A binder for this site on a CBS domain-containing protein from Nitrososphaeria faces a mixed chemical problem. The surface is largely helical, and its valines, leucines and phenylalanine lie among charged and polar side chains, which are costly to take out of water unless they find new partners. Every structure here is a computer model, and every effect on binding is predicted from those models, not measured.

Target sequence: MLPEIKDIARKRKFLGLTQTELARLAGVSQSLIAKIEAGKTETSYSKAKAIFDTLERLRLKGTKRASDVMVKDIISVSSDDTVERAVNLMNEHAISQMPVFEKGAIVGSISERILVKLVSNGHSFQKLLKGKVRDVMNDSFPTVAEDTPLELLSSLLNFYPAVLVTRKDKLMGLVTRSDLLRPQYS

Starting minibinder, 66 residues: MSEIEDFIKAAFEKFRKVFGNNDEVRRIVRRFLKKARGASEGEWKDIEEEFKFLLRFLLRQKNRRQ

A model of the two together, with the target as the first chain:
């Protein structure tokens, strides 16, 4: 069923948008939105499509969950692994951080940035490489449920390089800042 | 000039094409050249490994967003 122009006001209000905000996002004038909603003008197919595409994109963004965007193939290390193994995995897979496990549980995180910081503070890189991941790891990434809204993930990723997606403490996936910046097919 | 010094200078030229005249990269290169000049041959592998790690980290930060 094609959307009806009279539904624009209802859809806009449901998303909590002003006419000015919708106009900006759809690339049309606010006066056009106001006239359409008042029933006072016809609009071209292209402008109507832009308005409806904008409304649908925002509706879908509000319904997307962590499970919809997470990466399931997670590279990780054990807390008992050497730092050298962690560095080799990060290099091999072109990743900058990964979760750390101990006996099947998530216990921390390790990253290139942690190691750079330690070296910058005077630690011997060679001594770090021979050490255990547990001795240099940070706290684990924040965890969220699979049904966590995408907007909450975006907020967490302002402060964390990654967020883990779990189900009853089982790791189901990982979301990075880069994963959210990728185009979502529109 | 030692093998490790040649390696550091060659790597700097490659990274200059990516980073331009970046002061941070230049400081890192200068630091490692000083390490290499004060190092015995047995220390060269360790210096090379640390230098590669730092340069790879910098390249990854520029080319890949987290």
């Amino acid at each position: 069923m094609l959307p009806e122009i009279k539904d624009i006001a209802r859809k806009r209000k449901f998303l909590g948008l002003t006419q000015t905000e919708l106009a900006r996002l759809a690339g049309v004038s606010q006066s056009l939105i106001a006239k359409i909603e008042a029933g006072k003008t016809e609009t071209s197919y292209s402008k109507a499509k832009a308005i409806f595409d904008t409304l649908e994109r925002l509706r879908l963004k509000g319904t997307k969950r962590a499970s919809d965007v997470m990466v399931k193939d997670i590279i990780s290390v054990s807390s008992d692994d050497t730092v050298e193994r962690a560095v080799n995995l990060m290099n091999e897979h072109a990743i900058s951080q990964m979760p750390v496990f101990e006996k099947g549980a998530i216990v921390g995180s390790i990253s290139e940035r942690i190691l750079v910081k330690l070296v910058s503070n005077g630690h011997s890189f060679q001594k770090l490489l021979k050490g255990k991941v547990r001795d240099v790891m940070n706290d684990s990434f924040p965890t969220v449920a699979e049904d966590t809204p995408l907007e909450l993930l975006s907020s967490l990723l302002n402060f964390y390089p990654a967020v883990l997606v779990t189900r009853k403490d089982k790791l189901m996936g990982l979301v990075t800042r880069s994963d959210l910046l990728r185009p979502q097919y529109s | 000039m030692s093998e490790i010094e040649d390696f550091i200078k060659a790597a700097f030229e490659k990274f200059r094409k990516v980073f331009g005249n970046n002061d941070e990269v230049r400081r890192i290169v200068r630091r490692f050249l000083k390490k290499a000049r004060g190092a015995s041959e047995g220390e060269w592998k360790d210096i090379e490994e640390e230098f590669k790690f730092l340069l790879r980290f910098l390249l990854r930060q520029k080319n890949r967003r987290q």

The starting binder meets the target through helix 3. Its F53 lies against target V87, E112, L115, V116 and F125, with binder E50, L54 and F57 packed nearby. On the polar side, binder E49 and R56 hydrogen-bond to target Q126 and N91 respectively, and binder R60 forms a salt bridge with target E112. All swaps are in the binder, and each mutant is made from the running best and compared with it.

Q66L, at the binder's C-terminus, is predicted to be neutral. The glutamine only grazes target S96, Q97 and S178, and the leucine finds no lasting partner. This loop position seems to contribute little either way, and the starting design remains the running best.

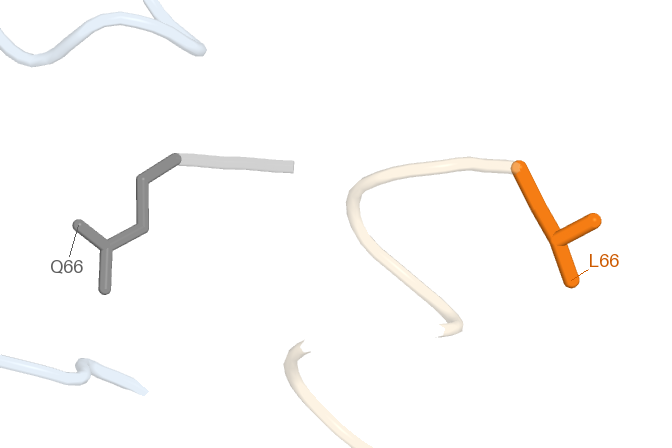
Q66L with the old binder laid onto the new pose, the old side chain gray and the new one orange; target residues, blue in close-ups, are too distant to be drawn here. In every panel, a dashed line is a polar contact in that particular model; only those that persist from model to model count as bonds in the text.

With L54I/F57D/R65N, all in helix 3, predicted affinity falls. Beforehand, binder L54 rests on target V116, binder F57 covers target E112, R113 and V116, and binder R65 skims target S178. The mutant cannot be placed reliably, so its contacts are unknown. Putting a carboxylate beside a valine and a glutamate is a plausible cause, though the other swaps may share the blame. None is kept.

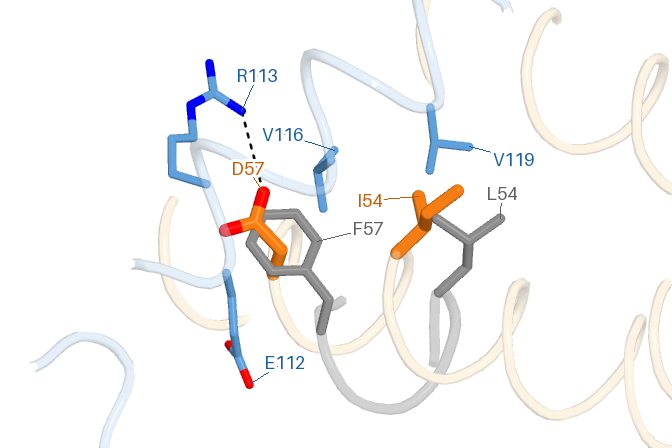
F57D and L54I beside target E112, R113, V116 and V119.

The mutant E3A/V18L/Q61L leaves predicted affinity about where it was. Positions 3 and 18, in helix 1, hold no stable contact before or after, and residue 61 in helix 3 brushes target R113 as either side chain. Helix 2 does engage, with binder E24, I28 and R31 reaching target R113, V116 and S120 respectively, while binder F53 leaves target V87. The contacts do not explain why this brings no net gain, and the swaps are dropped.

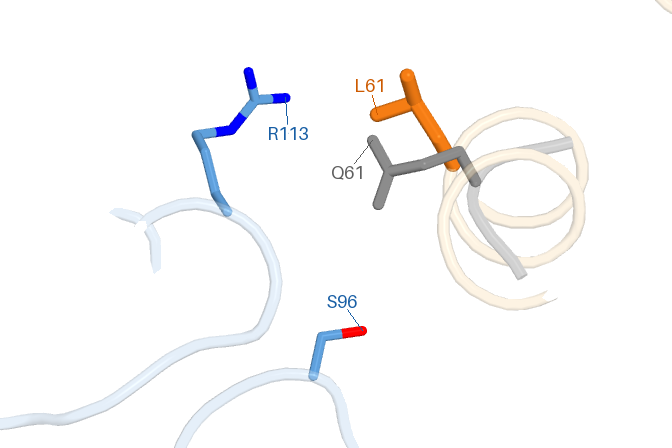
Q61L with target S96 and R113.

D46Q/N63R, a pair in helix 3, underperforms in silico. Binder D46 originally sits against target Q126, whereas binder N63 has no regular partner. No dependable binding arrangement emerges for the mutant, so the cause remains open and the running best stands.

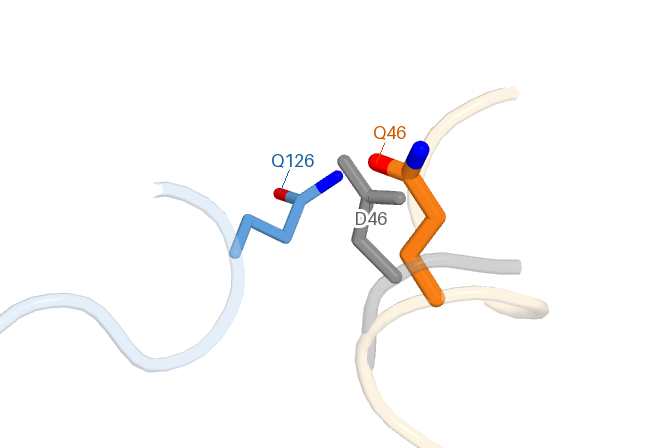
D46Q next to target Q126.

For R65A, predicted affinity is essentially unchanged. The arginine, at the end of helix 3, has just a glancing contact with target S178, and the alanine has none that persists. The long basic side chain appears dispensable, but the swap offers no advantage and is not adopted.

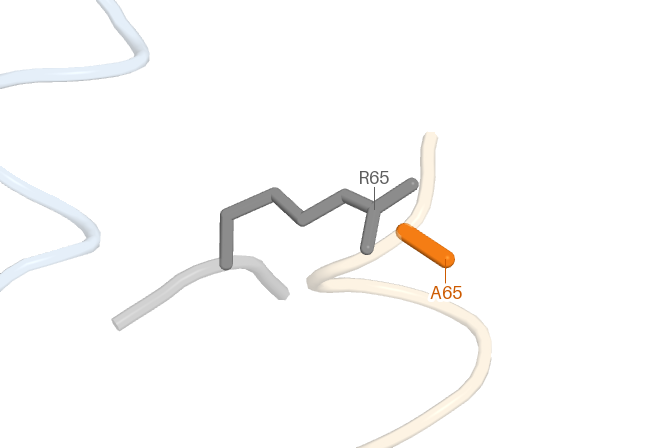
R65A with the old binder superimposed on the new pose and no target residue near enough to draw.

E5Q/R31I/R64E is expected to enhance affinity and becomes the running best. None of the old side chains has a steady target contact. Now I31 in helix 2 leans on target S120 and E64 in helix 3 just reaches target S96, while Q5 in helix 1 stays uninvolved. The binder also shifts: its E24 forms a salt bridge with target R113 and its I28 meets target V116, as its F53 and L54 release target V87 and V116 respectively. Recruiting helix 2 may help, but similar contacts appear in the neutral E3A/V18L/Q61L, so they are unlikely to be the whole explanation.

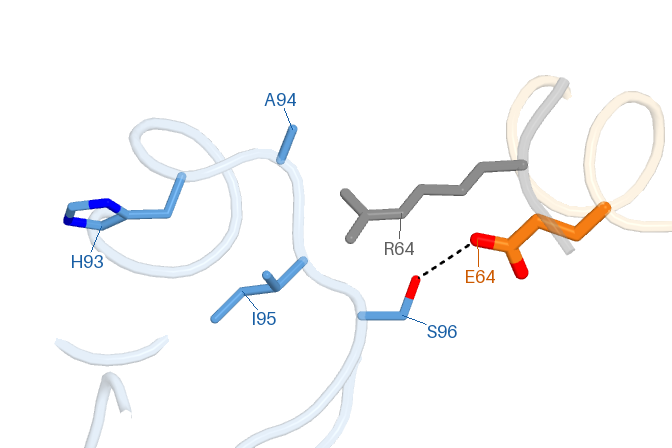
R64E near target H93, A94, I95 and S96.

Adding F53M/R65D, both in helix 3, makes predicted affinity rise, and the pair is carried forward. Where the phenylalanine spans target E112, L115, V116 and F125, the methionine keeps only F125. Binder D65 comes lightly against target R177, whereas the arginine had no stable partner in this background. The binder moves again, bringing its E24 onto target V116 and S120 and its E50 onto target Q126, at the cost of some packing by its I28, D46 and R56. A slimmer residue 53 may let the helix settle differently, and an acid may suit the nearby target arginine, but the effects cannot be separated.

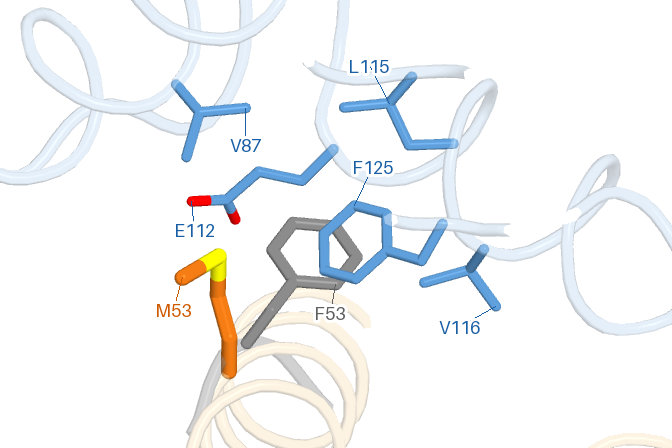
F53M among target V87, E112, L115, V116 and F125.

The single swap F57M outperforms the running best in silico and is kept. By this stage the ring of binder F57, in helix 3, occupies the patch that binder F53 held at the start: target V87, E112, L115, V116 and F125. Methionine retains V87, E112 and V116. The gain belongs to this swap even though it touches less of the target. A likely reading is that a flexible nonpolar chain fits this surface more comfortably than a rigid ring.

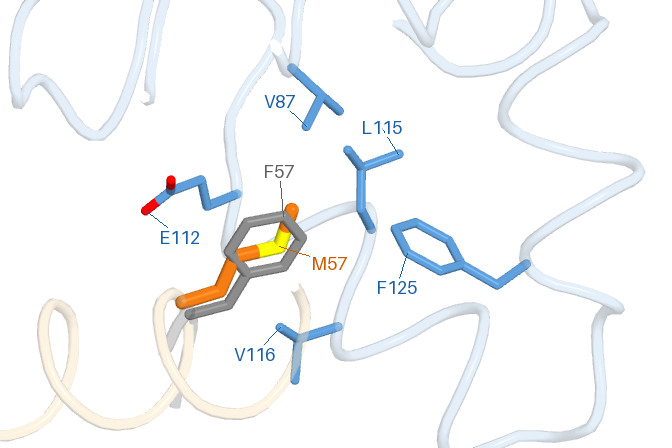
F57M against target V87, E112, L115, V116 and F125.

E24D/Q61S is predicted to be deleterious. In helix 2, the shorter acid gives up target R113 and V116, forming instead a salt bridge with target K117 and a hydrogen bond to target S120. In helix 3, serine still touches target R113 but lacks the glutamine's hydrogen bond to it. Hydrogen bonds from binder R27 to the backbone of target S120 and from binder E64 to target S96 also disappear. These losses may outweigh the new pairing, and the mutant is set aside.

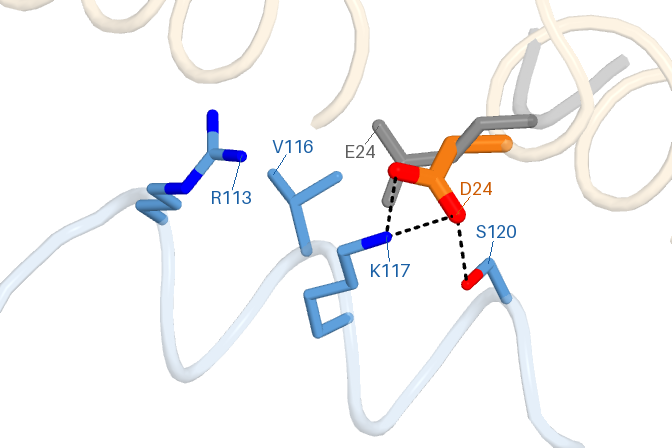
E24D with target R113, V116, K117 and S120.

With F32Y/R56K/Q61L, predicted affinity increases, giving a new running best. Binder L61 trades the glutamine's hydrogen bond for broader packing across target E112, R113 and V116. Binder K56 loses the arginine's hydrogen bond to target N91, but binder R60 takes up that partner and also settles against target I95. Y32 in helix 2 only skims target V119 and F125. Leucine plausibly suits the valine and the aliphatic stems of its charged neighbors. It is not tested alone, however, and it belonged to a neutral mutant before the binder shifted.

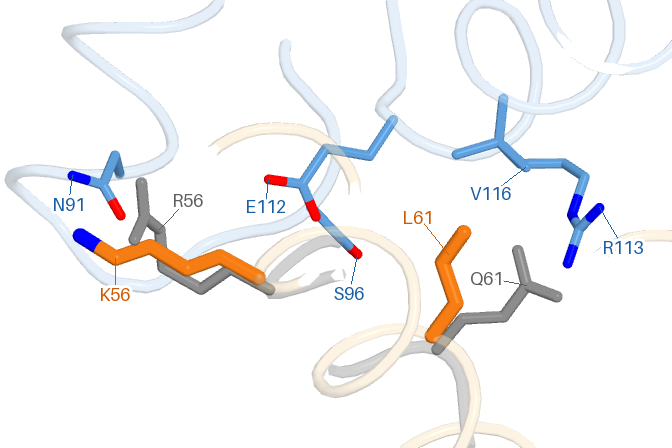
Q61L and R56K beside target N91, S96, E112, R113 and V116.

I31L/E50L performs on a par with the running best in silico. Residue 31 in helix 2 exchanges its packing against target S120 for a faint contact with target V119, while residue 50 in helix 3 keeps target F125 and adds Q126. A small loss and a small gain may cancel, or neither may matter. The binder retains I31 and E50.

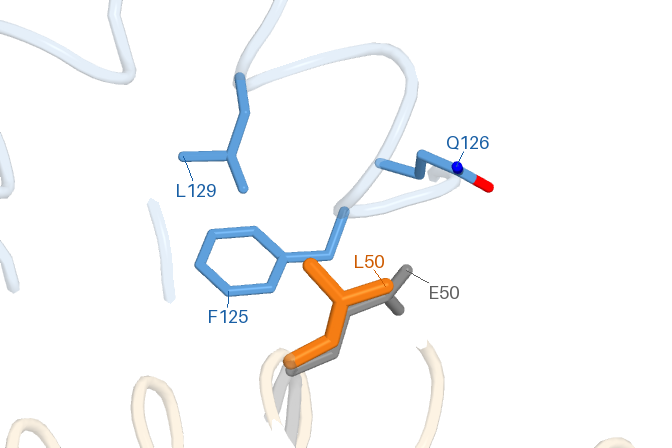
E50L near target F125, Q126 and L129.

R60L, in helix 3, is expected to reduce affinity sharply. Leucine still lies along the target loop of A94, I95 and S96, but the hydrogen bond to target N91 is gone, as are the salt bridge and packing with target E112. Since the loop contacts survive, the large penalty points to the reach and polar bonding of the arginine, which stays.

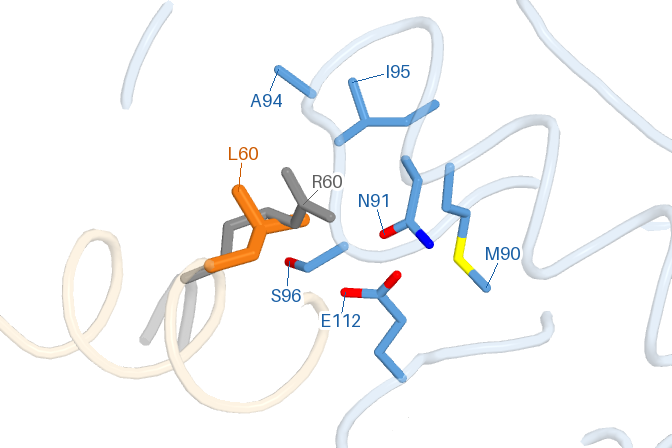
R60L among target M90, N91, A94, I95, S96 and E112.

The mutant E24D/K62A is predicted to be beneficial and takes over as the running best. Binder D24 again switches its salt bridge from target R113 to K117 and hydrogen-bonds to target S120, but this time it stays against target V116. Binder I28 gains target V119, and binder R27 packs against target S120 instead of bonding to its backbone. Residue 62 in helix 3 has no lasting contact in either form. The contrast with E24D/Q61S suggests that the serine caused the earlier loss, or that the value of aspartate depends on its surroundings. A contribution from K62A cannot be excluded.

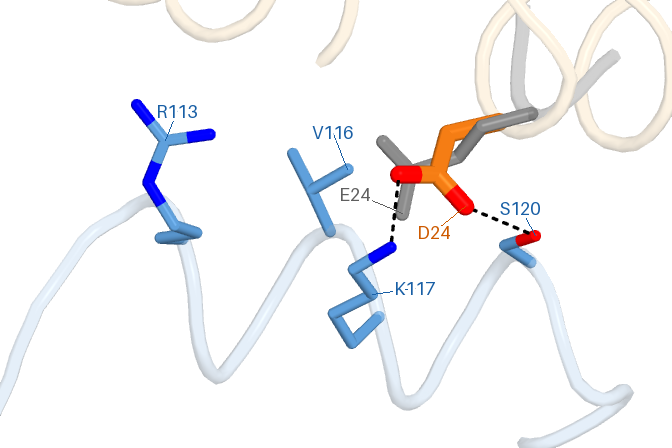
E24D alongside target R113, V116, K117 and S120.

K56R, a reversion in helix 3, has no appreciable effect on predicted affinity. Arginine restores packing and a hydrogen bond with target N91, which lysine hardly reaches. The extra bond may add little because binder R60 already serves that asparagine in the running best. K56 is retained.

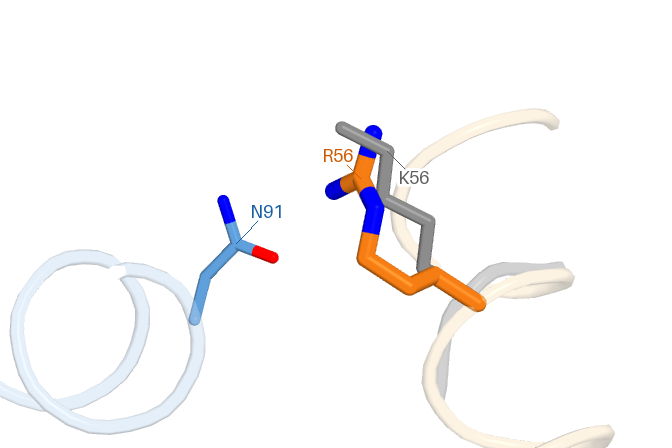
K56R next to target N91.

On introducing I28W/L54I, predicted affinity falls steeply. Tryptophan in helix 2 keeps the isoleucine's contacts with target V119 and S120 and spreads onto V116, while binder D24 loses both target V116 and its salt bridge and packing with target K117. Residue 54 in helix 3 touches target V119 and F125 as before. The bulky indole may crowd D24 out of place, although a β-branched residue at 54 could also strain its helix. Neither swap is kept.

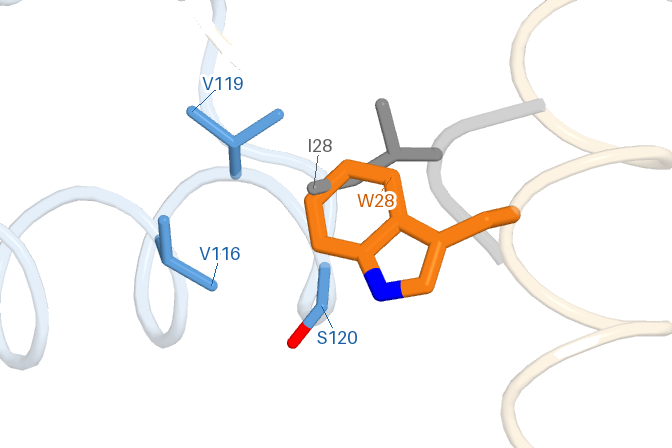
I28W against target V116, V119 and S120.

L61D is predicted to be strongly deleterious and is discarded. The aspartate in helix 3 forms a salt bridge with target R113 but forfeits the leucine's packing across target E112, R113 and V116. Binder D65 loses its own bridge to R113, so the new ion pair merely replaces an existing one, and binder D24 and I28 slip off target V116 and V119 respectively. Nonpolar cover seems to be worth much more here than a matching charge.

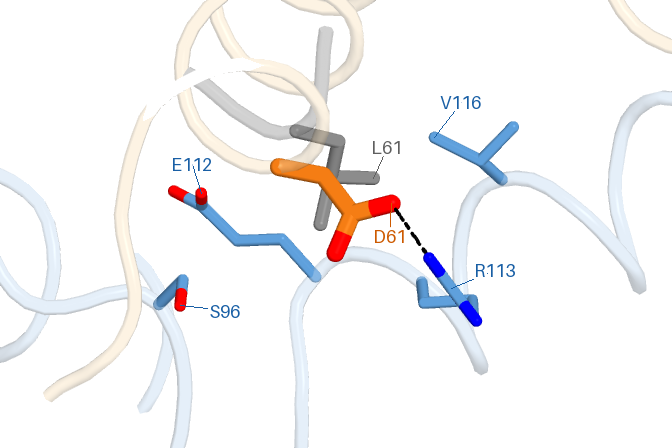
L61D with target S96, E112, R113 and V116.

The best design overall is the one reached with E24D/K62A, which differs from the start by E5Q/E24D/R31I/F32Y/F53M/R56K/F57M/Q61L/K62A/R64E/R65D. It far outperforms the starting binder in silico, and its interface is modelled with confidence.

Final sequence: MSEIQDFIKAAFEKFRKVFGNNDDVRRIVRIYLKKARGASEGEWKDIEEEFKMLLKMLLRLANEDQ

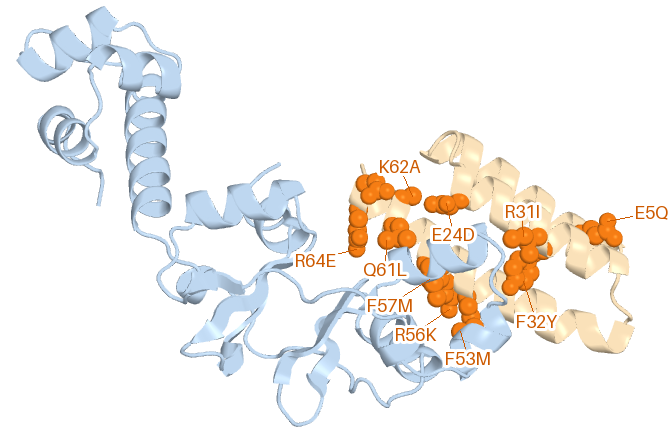
The whole final complex, with the target pale blue, the binder pale orange and the side chains that differ from the start as orange spheres.

The predictions favor a binder whose helix 3 lays medium-sized nonpolar side chains along the target's hydrophobic patch. Binder M57 covers target V87, E112, V116 and F125, and its advantage over phenylalanine is shown by a single swap. Binder M53 and L54 flank target F125, and binder L58 and L61 lie on target V116. Among polar residues, the best supported is arginine at binder position 60, paired with target E112 and N91. Acids line the rim, with binder D24, E64 and D65 meeting target K117, S96 and R113 respectively, although none is introduced alone. Binder R27 and I28 in helix 2 extend the interface around target S120.

The predictions argue most clearly against replacing binder R60 with a purely nonpolar residue, or binder L61 with an acid. Aspartate at 57, serine at 61, tryptophan at 28, isoleucine at 54 and the D46Q/N63R pair are also suspect, though they appear only in combined swaps. A new hydrogen bond or salt bridge is not enough by itself to raise predicted affinity, so each should be weighed against the packing and pairing that it displaces.